Engineer: A proline in a loop, flanked by an arginine and a histidine, marks this site on dihydroneopterin aldolase from Betaproteobacteria. The binder is an antibody Fv, numbered sequentially along each chain.

Target: MSVRMIARGIAVEMYVGIRDFEYQTPQTVIVNVEAEAALAYRPRDIGECLDYTRMCDFVHAWKDRPHTELVETLLFDVVEFCFADARVTRVDVEILKPTVIAQADAVGVGMRVTRADYQQLRVNRSAT

Starting binder: VH: DVQLQESGPSLVKPSQTLSLTCSVTGDSISRYSWSWIRKFPGNRLEYMGYVLLNGSTVYNPSLKSRISITRDTSKNQYYLDLNSVTTEDTATYYCANNGLIYWGQGTLVTVSA VL: DIVLTQSPATLSVTPGNSVSLSCRASQSILANLHWYQQKSHESPRLLIKYVSILESGIPSRFRGRGRGTRFRLSINSVETEDFGMYFCQQQSRKNSTFGGGTKLEIK

A model of the two together, with the target as the first chain:
């Protein structure tokens, strides 16, 4: 049995990107995330295991960070945040910027990471 | 593997400029933001400032009139210049990436007559 | 500037016992707090980022908690390699500050 924590539309104004104007002006960043956990079913325990308030607080804190040059850094930050709970088995995350481009409300990047993928990523980082 | 190494004089006289170099190996300095940190006698750490990918800098306000952080991407080095030093600038100076994951070994700089 | 106040300044502990170190911010820093260890003659080492996320290679006996202005670092069953200085740090766009440190020493 698995349970998913779902947090969509977490918006934060932050400094992100490598273009000159991006260093001067904050931009809206939107985070959509789902974290899946393998849990024994116990109704009282579900809220403790899947606390989307902590996720929202984590993303909201980005407003005060130093300038983040690479959006990919934010993807990995969300993945690491989610997998800090040992019960989490899979994370799907996307980070979007609202856009005025025709035919699109927003554009961005995303990741889908299993616990096995995450363990390999940590090994690669440790080995450089 | 990103590695950082500080170099420069270990002794500087009061009123002179303290100049240090951080040499980076394992990746290009143009891909990251880079910081200088110092540790005073008595184990107090001070974040001095950083340089961003576009070359712009953010400095600790207490140092703003005396500090300059620059880089040379062709040499894969970045630099600290601290003007008008006093004995209170005696510290171990560290270079590090902006996330403070990779640190140099640190270099002790003593300011004395 | 955001001031980080660490307490106690020194904490003596027998290996095998557990400890908790405090860091207080002068204003809310949300979850933007990090913990570093520095042993004698070594560079600082990142232990925990964003309050509660263990850096790669850090033992699970280290745990961080808190939000807003009050933060704690816990070490369950202290080992002899854990003695040294511990610093909290906040990093904002305009400035970054460190706490004054807690020395963890053998009792």
């Amino acid at each position: 049995m698995s349970v998913r924590m779902i947090a969509r539309g977490i918006a934060v104004e932050m400094y992100v990107g490598i273009r000159d104007f991006e260093y001067q002006t904050p931009q809206t960043v939107i985070v959509n995330v789902e974290a899946e956990a393998a849990l024994a079913y116990r109704p009282r325990d579900i809220g403790e295991c899947l606390d989307y308030t902590r996720m929202c607080d984590f993303v909201h804190a980005w407003k005060d960070r130093p300038h983040t040059e690479l959006v990919e850094t934010l993807l990995f930050d969300v993945v690491e945040f989610c997998f800090a709970d040992a019960r989490v088995t899979r994370v799907d995350v996307e980070i979007l910027k609202p856009t005025v481009i025709a035919q699109a409300d927003a554009v961005g990047v995303g990741m889908r990471v299993t616990r096995a993928d995450y363990q390999q990523l940590r090994v690669n980082r440790s080995a450089t | 593997d990103v590695q950082l190494q500080e170099s420069g004089p270990s002794l500087v006289k009061p009123s002179q400029t303290l100049s240090l170099t951080c040499s980076v190996t394992g990746d290009s300095i143009s891909r990251y933001s880079w910081s200088w940190i110092r540790k005073f006698p008595g184990n107090r750490l001070e974040y001095m400032g950083y340089v961003l990918l576009n070359g712009s800098t953010v400095y600790n306000p207490s140092l703003k009139s005396r500090i300059s952080i620059t880089r040379d991407t062709s040499k894969n080095q970045y630099y600290l210049d601290l003007n008008s030093v006093t004995t209170e600038d005696t510290a171990t100076y560290y270079c590090a990436n902006n996330g403070l994951i990779y640190w140099g070994q640190g270099t002790l700089v003593t300011v004395s007559a | 500037d955001i001031v980080l106040t660490q307490s106690p300044a020194t904490l003596s502990v027998t290996p095998g016992n557990s400890v908790s170190l405090s860091c207080r911010a002068s204003q809310s820093i949300l979850a933007n707090l990090h913990w570093y260890q520095q042993k004698s003659h070594e560079s600082p080492r990142l232990l925990i980022k964003y309050v509660s996320i263990l850096e790669s290679g850090i033992p699970s006996r280290f745990r961080g908690r808190g939000r807003g202005t009050r933060f704690r670092l816990s070490i369950n069953s202290v080992e002899t390699e854990d003695f040294g200085m511990y610093f909290c740090q906040q990093q904002s766009r305009k400035n970054s500050t460190f706490g004054g440190g807690t020395k963890l020493e053998i009792k």

Analyst: Every structure and outcome here is computed, and none is measured. Initially, the light chain covers that proline, target Pro66, and the helices bearing Phe58 and Phe81, while the heavy chain meets target Tyr23 and Glu69. Each step is compared with the reference, the best design so far.

Engineer: Does heavy L53I + light S56Q + light S92L strengthen predicted binding?

Analyst: No, predicted binding gets far weaker, so the start remains the reference. Originally, heavy Leu53 lies against target Glu69, light Ser56 grazes target Arg122 and Ser126, and light Ser92 skirts the Pro66 loop. The variant has no reliable pose, and no single mutation can be blamed.

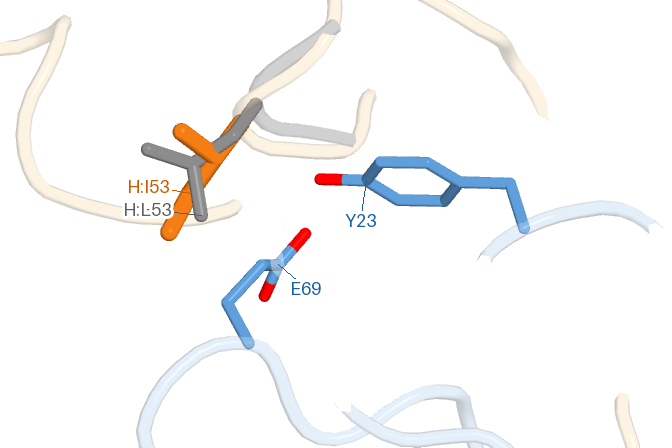
Heavy L53I near target Tyr23 and Glu69, overlaid on the earlier pose, with the old side chain gray, the new orange and target residues blue. Throughout, dashed lines are the polar contacts of just the one model drawn; only those that persist from model to model count as bonds in the text.

Engineer: Is the binder worse after heavy N98Y + light A31M?

Analyst: No, it is predicted to bind better and becomes the reference. Both original residues hardly reach the target. Heavy Tyr98, in CDR-H3, covers target Pro66 and hydrogen-bonds to the His67 backbone, while light Met31, in CDR-L1, reaches target Asp57 and Phe58. Either may help by filling empty space.

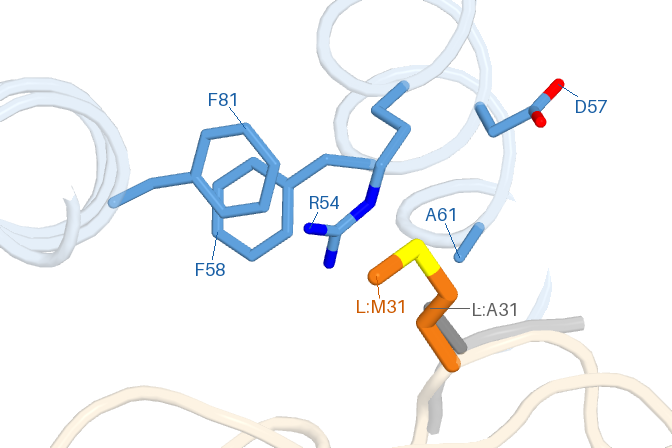
Light A31M with target Arg54, Asp57, Phe58, Ala61 and Phe81.

Engineer: What happens with light Q91M?

Analyst: Predicted binding increases, and the mutation is kept. Both side chains rest on target Pro66 from CDR-L3, but nonpolar methionine probably suits the proline ring better than an amide does.

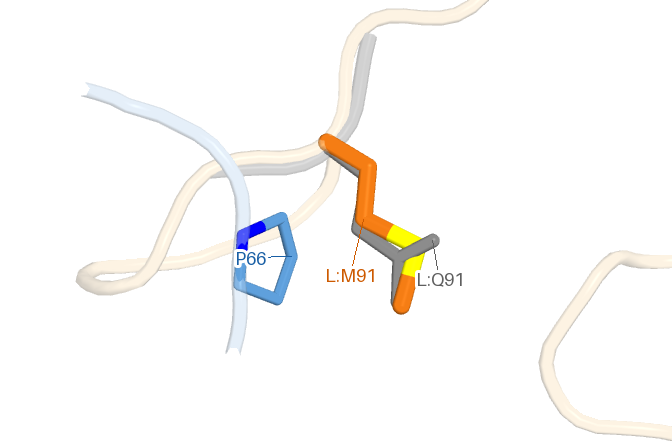
Light Q91M beside target Pro66.

Engineer: Is light S92D an upgrade?

Analyst: No, it is a large predicted downgrade, with no trustworthy pose, and is dropped. Light Ser92 only brushes target Asp64 and Pro66. Aspartate might repel Asp64, but the earlier leucine variant also loses its pose, so limited room could explain both.

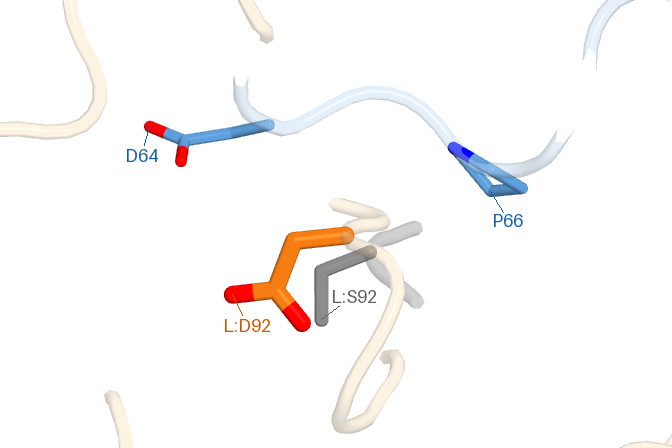
Light S92D near target Asp64 and Pro66.

Engineer: Is weaker binding predicted for heavy N54G + light L30A + light E55L?

Analyst: Yes, weaker binding is predicted, so the reference stands. Heavy Gly54 trades contact with target Tyr23 for a backbone hydrogen bond to Glu69, and heavy Leu53 gains target Leu70. Light Ala30 keeps target Ala61 but loses Lys63. Light Leu55 gives up a salt bridge to target Arg125 and a backbone hydrogen bond to Arg122. Their separate effects are unknown.

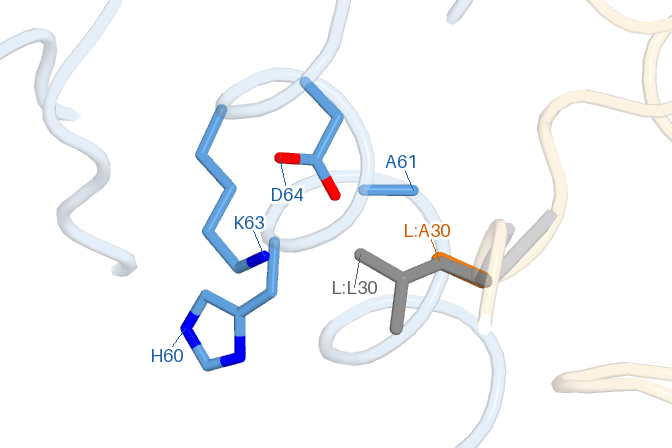
Light L30A with target His60, Ala61, Lys63 and Asp64.

Engineer: Is the target expected to be bound less tightly after light E55W?

Analyst: No, about equally tightly in the prediction, and Glu55 stays. The tryptophan, in CDR-L2, retains the backbone bond to target Arg122 and lies against Arg125 in place of the salt bridge. Light Lys49 loses its bridge to target Glu80, so gains and losses may cancel.

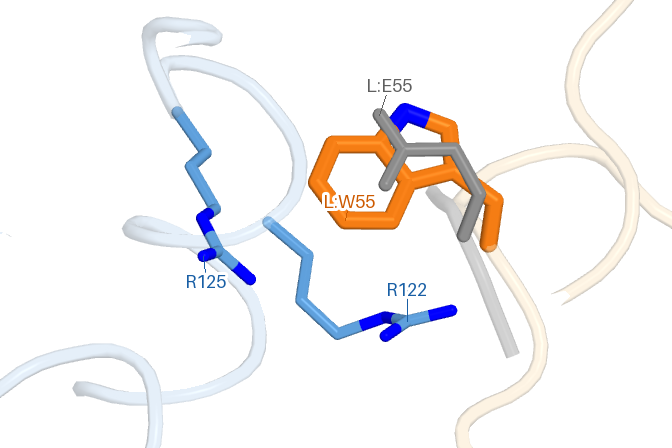
Light E55W with target Arg122 and Arg125.

Engineer: Does light S52L + light E55K strengthen predicted binding?

Analyst: No, predicted binding gets much weaker, and neither is kept. Light Leu52 and Met31 gain contact with target Arg54 and Phe81, while light Ile53 loses target Phe58. Light Lys55 replaces the salt bridge with a positive charge near target Arg122 and Arg125. Repulsion is plausible, though not isolated.

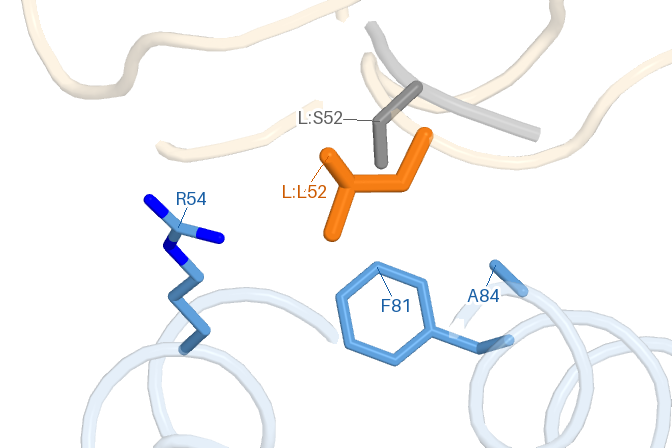
Light S52L with target Arg54, Phe81 and Ala84.

Engineer: Is the binder worse after light R93Y?

Analyst: Yes, it is predicted to bind far worse, so Arg93 stays. This CDR-L3 arginine lies along target Tyr15 and Pro66. Tyrosine yields no dependable pose, perhaps because a rigid ring cannot follow the same path.

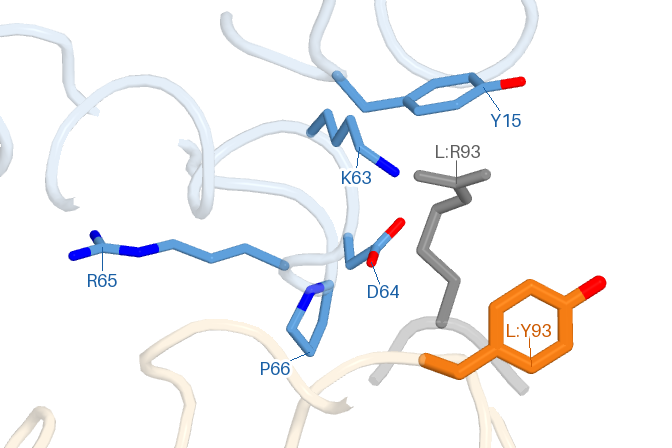
Light R93Y overlaid on the earlier pose, with target Tyr15, Lys63, Asp64, Arg65 and Pro66.

Engineer: What does light K49L do?

Analyst: Predicted binding decreases sharply, the pose becomes uncertain, and the reference holds. Light Lys49, a framework residue, forms a salt bridge with target Glu80, which leucine cannot do. That attraction appears to outweigh the like charge of nearby target Arg125.

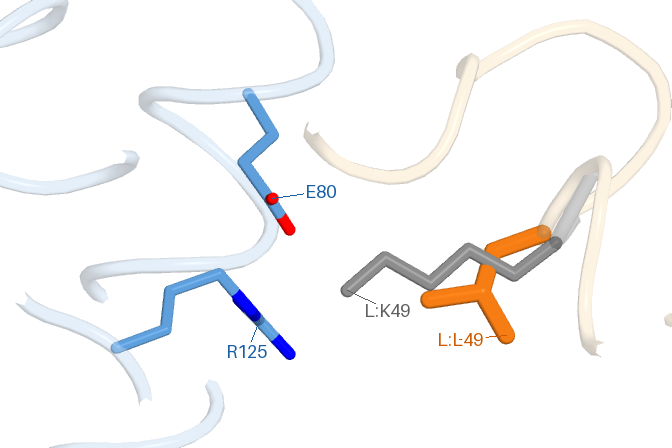
Light K49L overlaid on the earlier pose, with target Glu80 and Arg125.

Engineer: Is light E55M an upgrade?

Analyst: Yes, it is a predicted upgrade and is carried forward. Methionine loses both polar links to the target arginines and merely grazes Arg122. However, light Lys49 gains a salt bridge to target Asp77, and light Leu30 reaches target His60. The benefit may be indirect, since the contacts of residue 55 itself do not explain it.

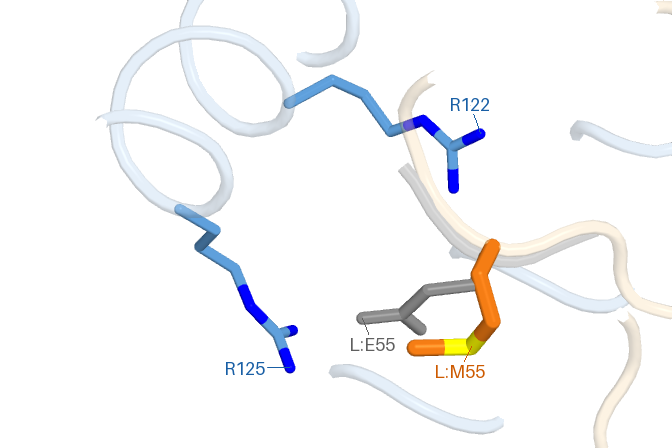
Light E55M with target Arg122 and Arg125.

Engineer: Is weaker binding predicted for heavy Y98L + light S52I + light I53V?

Analyst: No, better binding is expected, giving a new reference. Light Ile52 exchanges a hydrogen bond to target Arg54 for nonpolar contact with Phe81 and Ala84. Light Val53 keeps target Glu80 and Phe81 but leaves Phe58. Heavy Leu98 stays on target Pro66, now joined by heavy Tyr50, without bonding to His67. Hydrogen bonds from heavy Ser33 and light Asn32 also vanish. Improved nonpolar fit may compensate, but the credit belongs to the set.

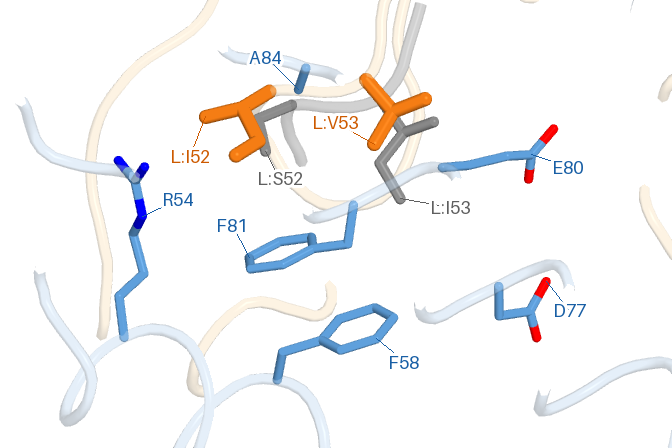
Light I53V + light S52I with target Arg54, Phe58, Asp77, Glu80, Phe81 and Ala84.

Engineer: Is the target expected to be bound less tightly with heavy L53I alone?

Analyst: No, predicted binding is about as tight, and Leu53 remains. Isoleucine in this CDR-H2 position still touches target Glu69 but lacks the backbone hydrogen bond. This points to the light mutations in the first step's loss, although the background differs.

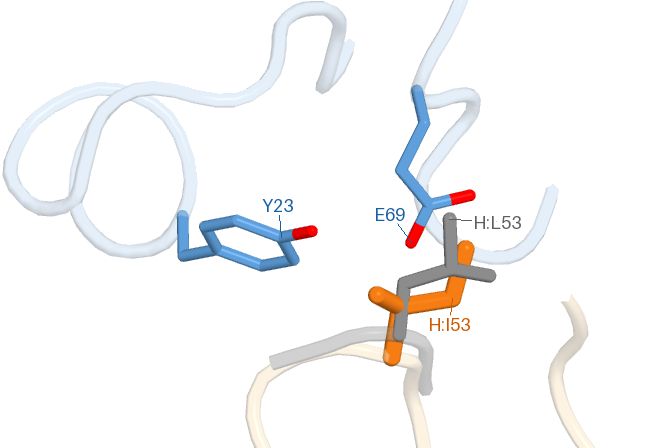
Heavy L53I with target Tyr23 and Glu69.

Engineer: Does heavy L53F + light L30Y strengthen predicted binding?

Analyst: No, predicted binding stays about the same, as does the reference. Heavy Phe53 preserves the contacts with target Glu69. Light Tyr30 adds target Lys63 to Asp57, His60 and Ala61, while light Arg67 slips off target Arg54. Rings seem tolerated here without clear benefit.

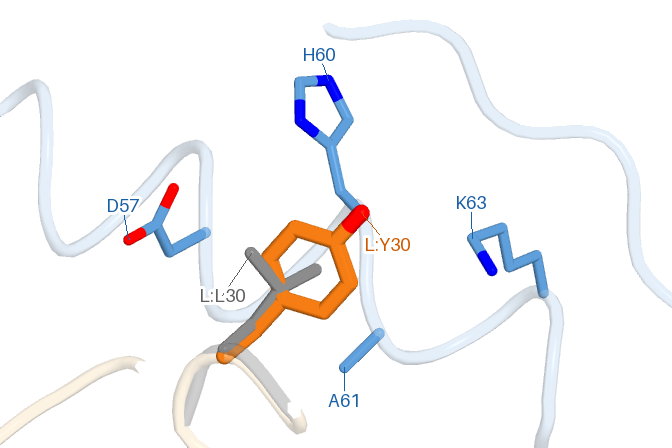
Light L30Y with target Asp57, His60, Ala61 and Lys63.

Engineer: Is the binder worse after light I52L?

Analyst: No, it is predicted to bind about the same, and Ile52 stays. Leucine keeps target Phe81 and loses Ala84. Its tolerance here adds suspicion that light E55K caused the earlier loss, though the surroundings have changed.

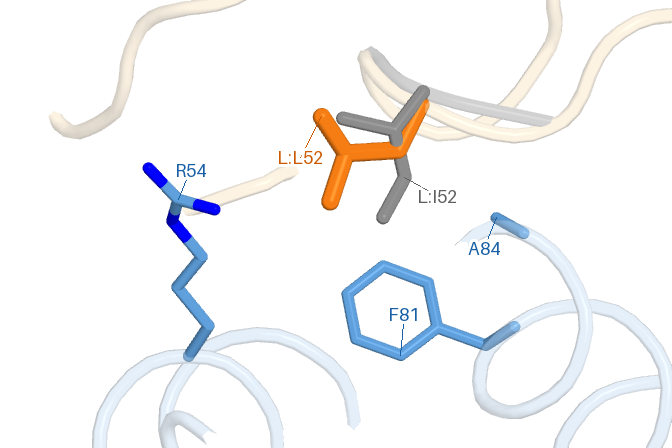
Light I52L with target Arg54, Phe81 and Ala84.

Engineer: What happens with light N32L + light L54E + light R93Q?

Analyst: Predicted binding decreases, so all are dropped. Light residue 32 goes from grazing target Ala61 to touching Asp64 and Arg65, polar company for leucine. Light Glu54 retains the backbone bond to target Arg122. Light Gln93 keeps target Tyr15, Pro66 and the backbone bond to Asp64, but loses Arg65. The cause cannot be singled out.

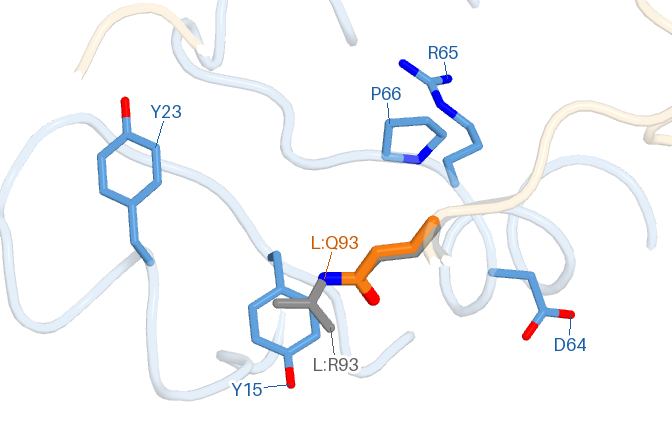
Light R93Q with target Tyr15, Tyr23, Asp64, Arg65 and Pro66.

Engineer: Which design comes out best?

Analyst: The one carrying heavy N98L + light A31M + light S52I + light I53V + light E55M + light Q91M. It is predicted to bind far better than the start, with a confidently modelled interface.

Final binder: VH: DVQLQESGPSLVKPSQTLSLTCSVTGDSISRYSWSWIRKFPGNRLEYMGYVLLNGSTVYNPSLKSRISITRDTSKNQYYLDLNSVTTEDTATYYCANLGLIYWGQGTLVTVSA VL: DIVLTQSPATLSVTPGNSVSLSCRASQSILMNLHWYQQKSHESPRLLIKYVIVLMSGIPSRFRGRGRGTRFRLSINSVETEDFGMYFCQQMSRKNSTFGGGTKLEIK

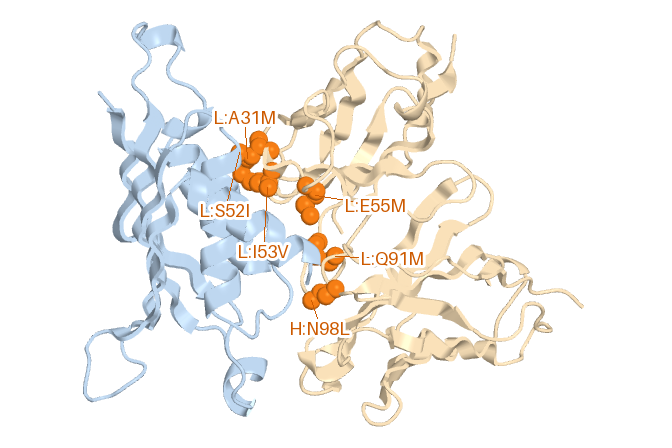
The final complex, with the target pale blue, the binder pale orange and side chains differing from the start as orange spheres.

Engineer: So what does this target want?

Analyst: The predictions favor nonpolar cover on two patches. Target Pro66 takes light Met91 and heavy Leu98 and Tyr50. The helical face around target Phe58 and Phe81 takes light Met31, Tyr50, Val53 and either isoleucine or leucine at 52.

They also favor positive partners for the target's acids, with light Lys49 at Glu80 and light Arg67 at Asp51 and Asp57. Light 93 does best as arginine, light 55 as methionine and light 92 as a small serine, while heavy 53 accepts several hydrophobic side chains.

They disfavor leucine at light 49, aspartate at light 92, tyrosine at light 93 and, less certainly, positive charge at light 55.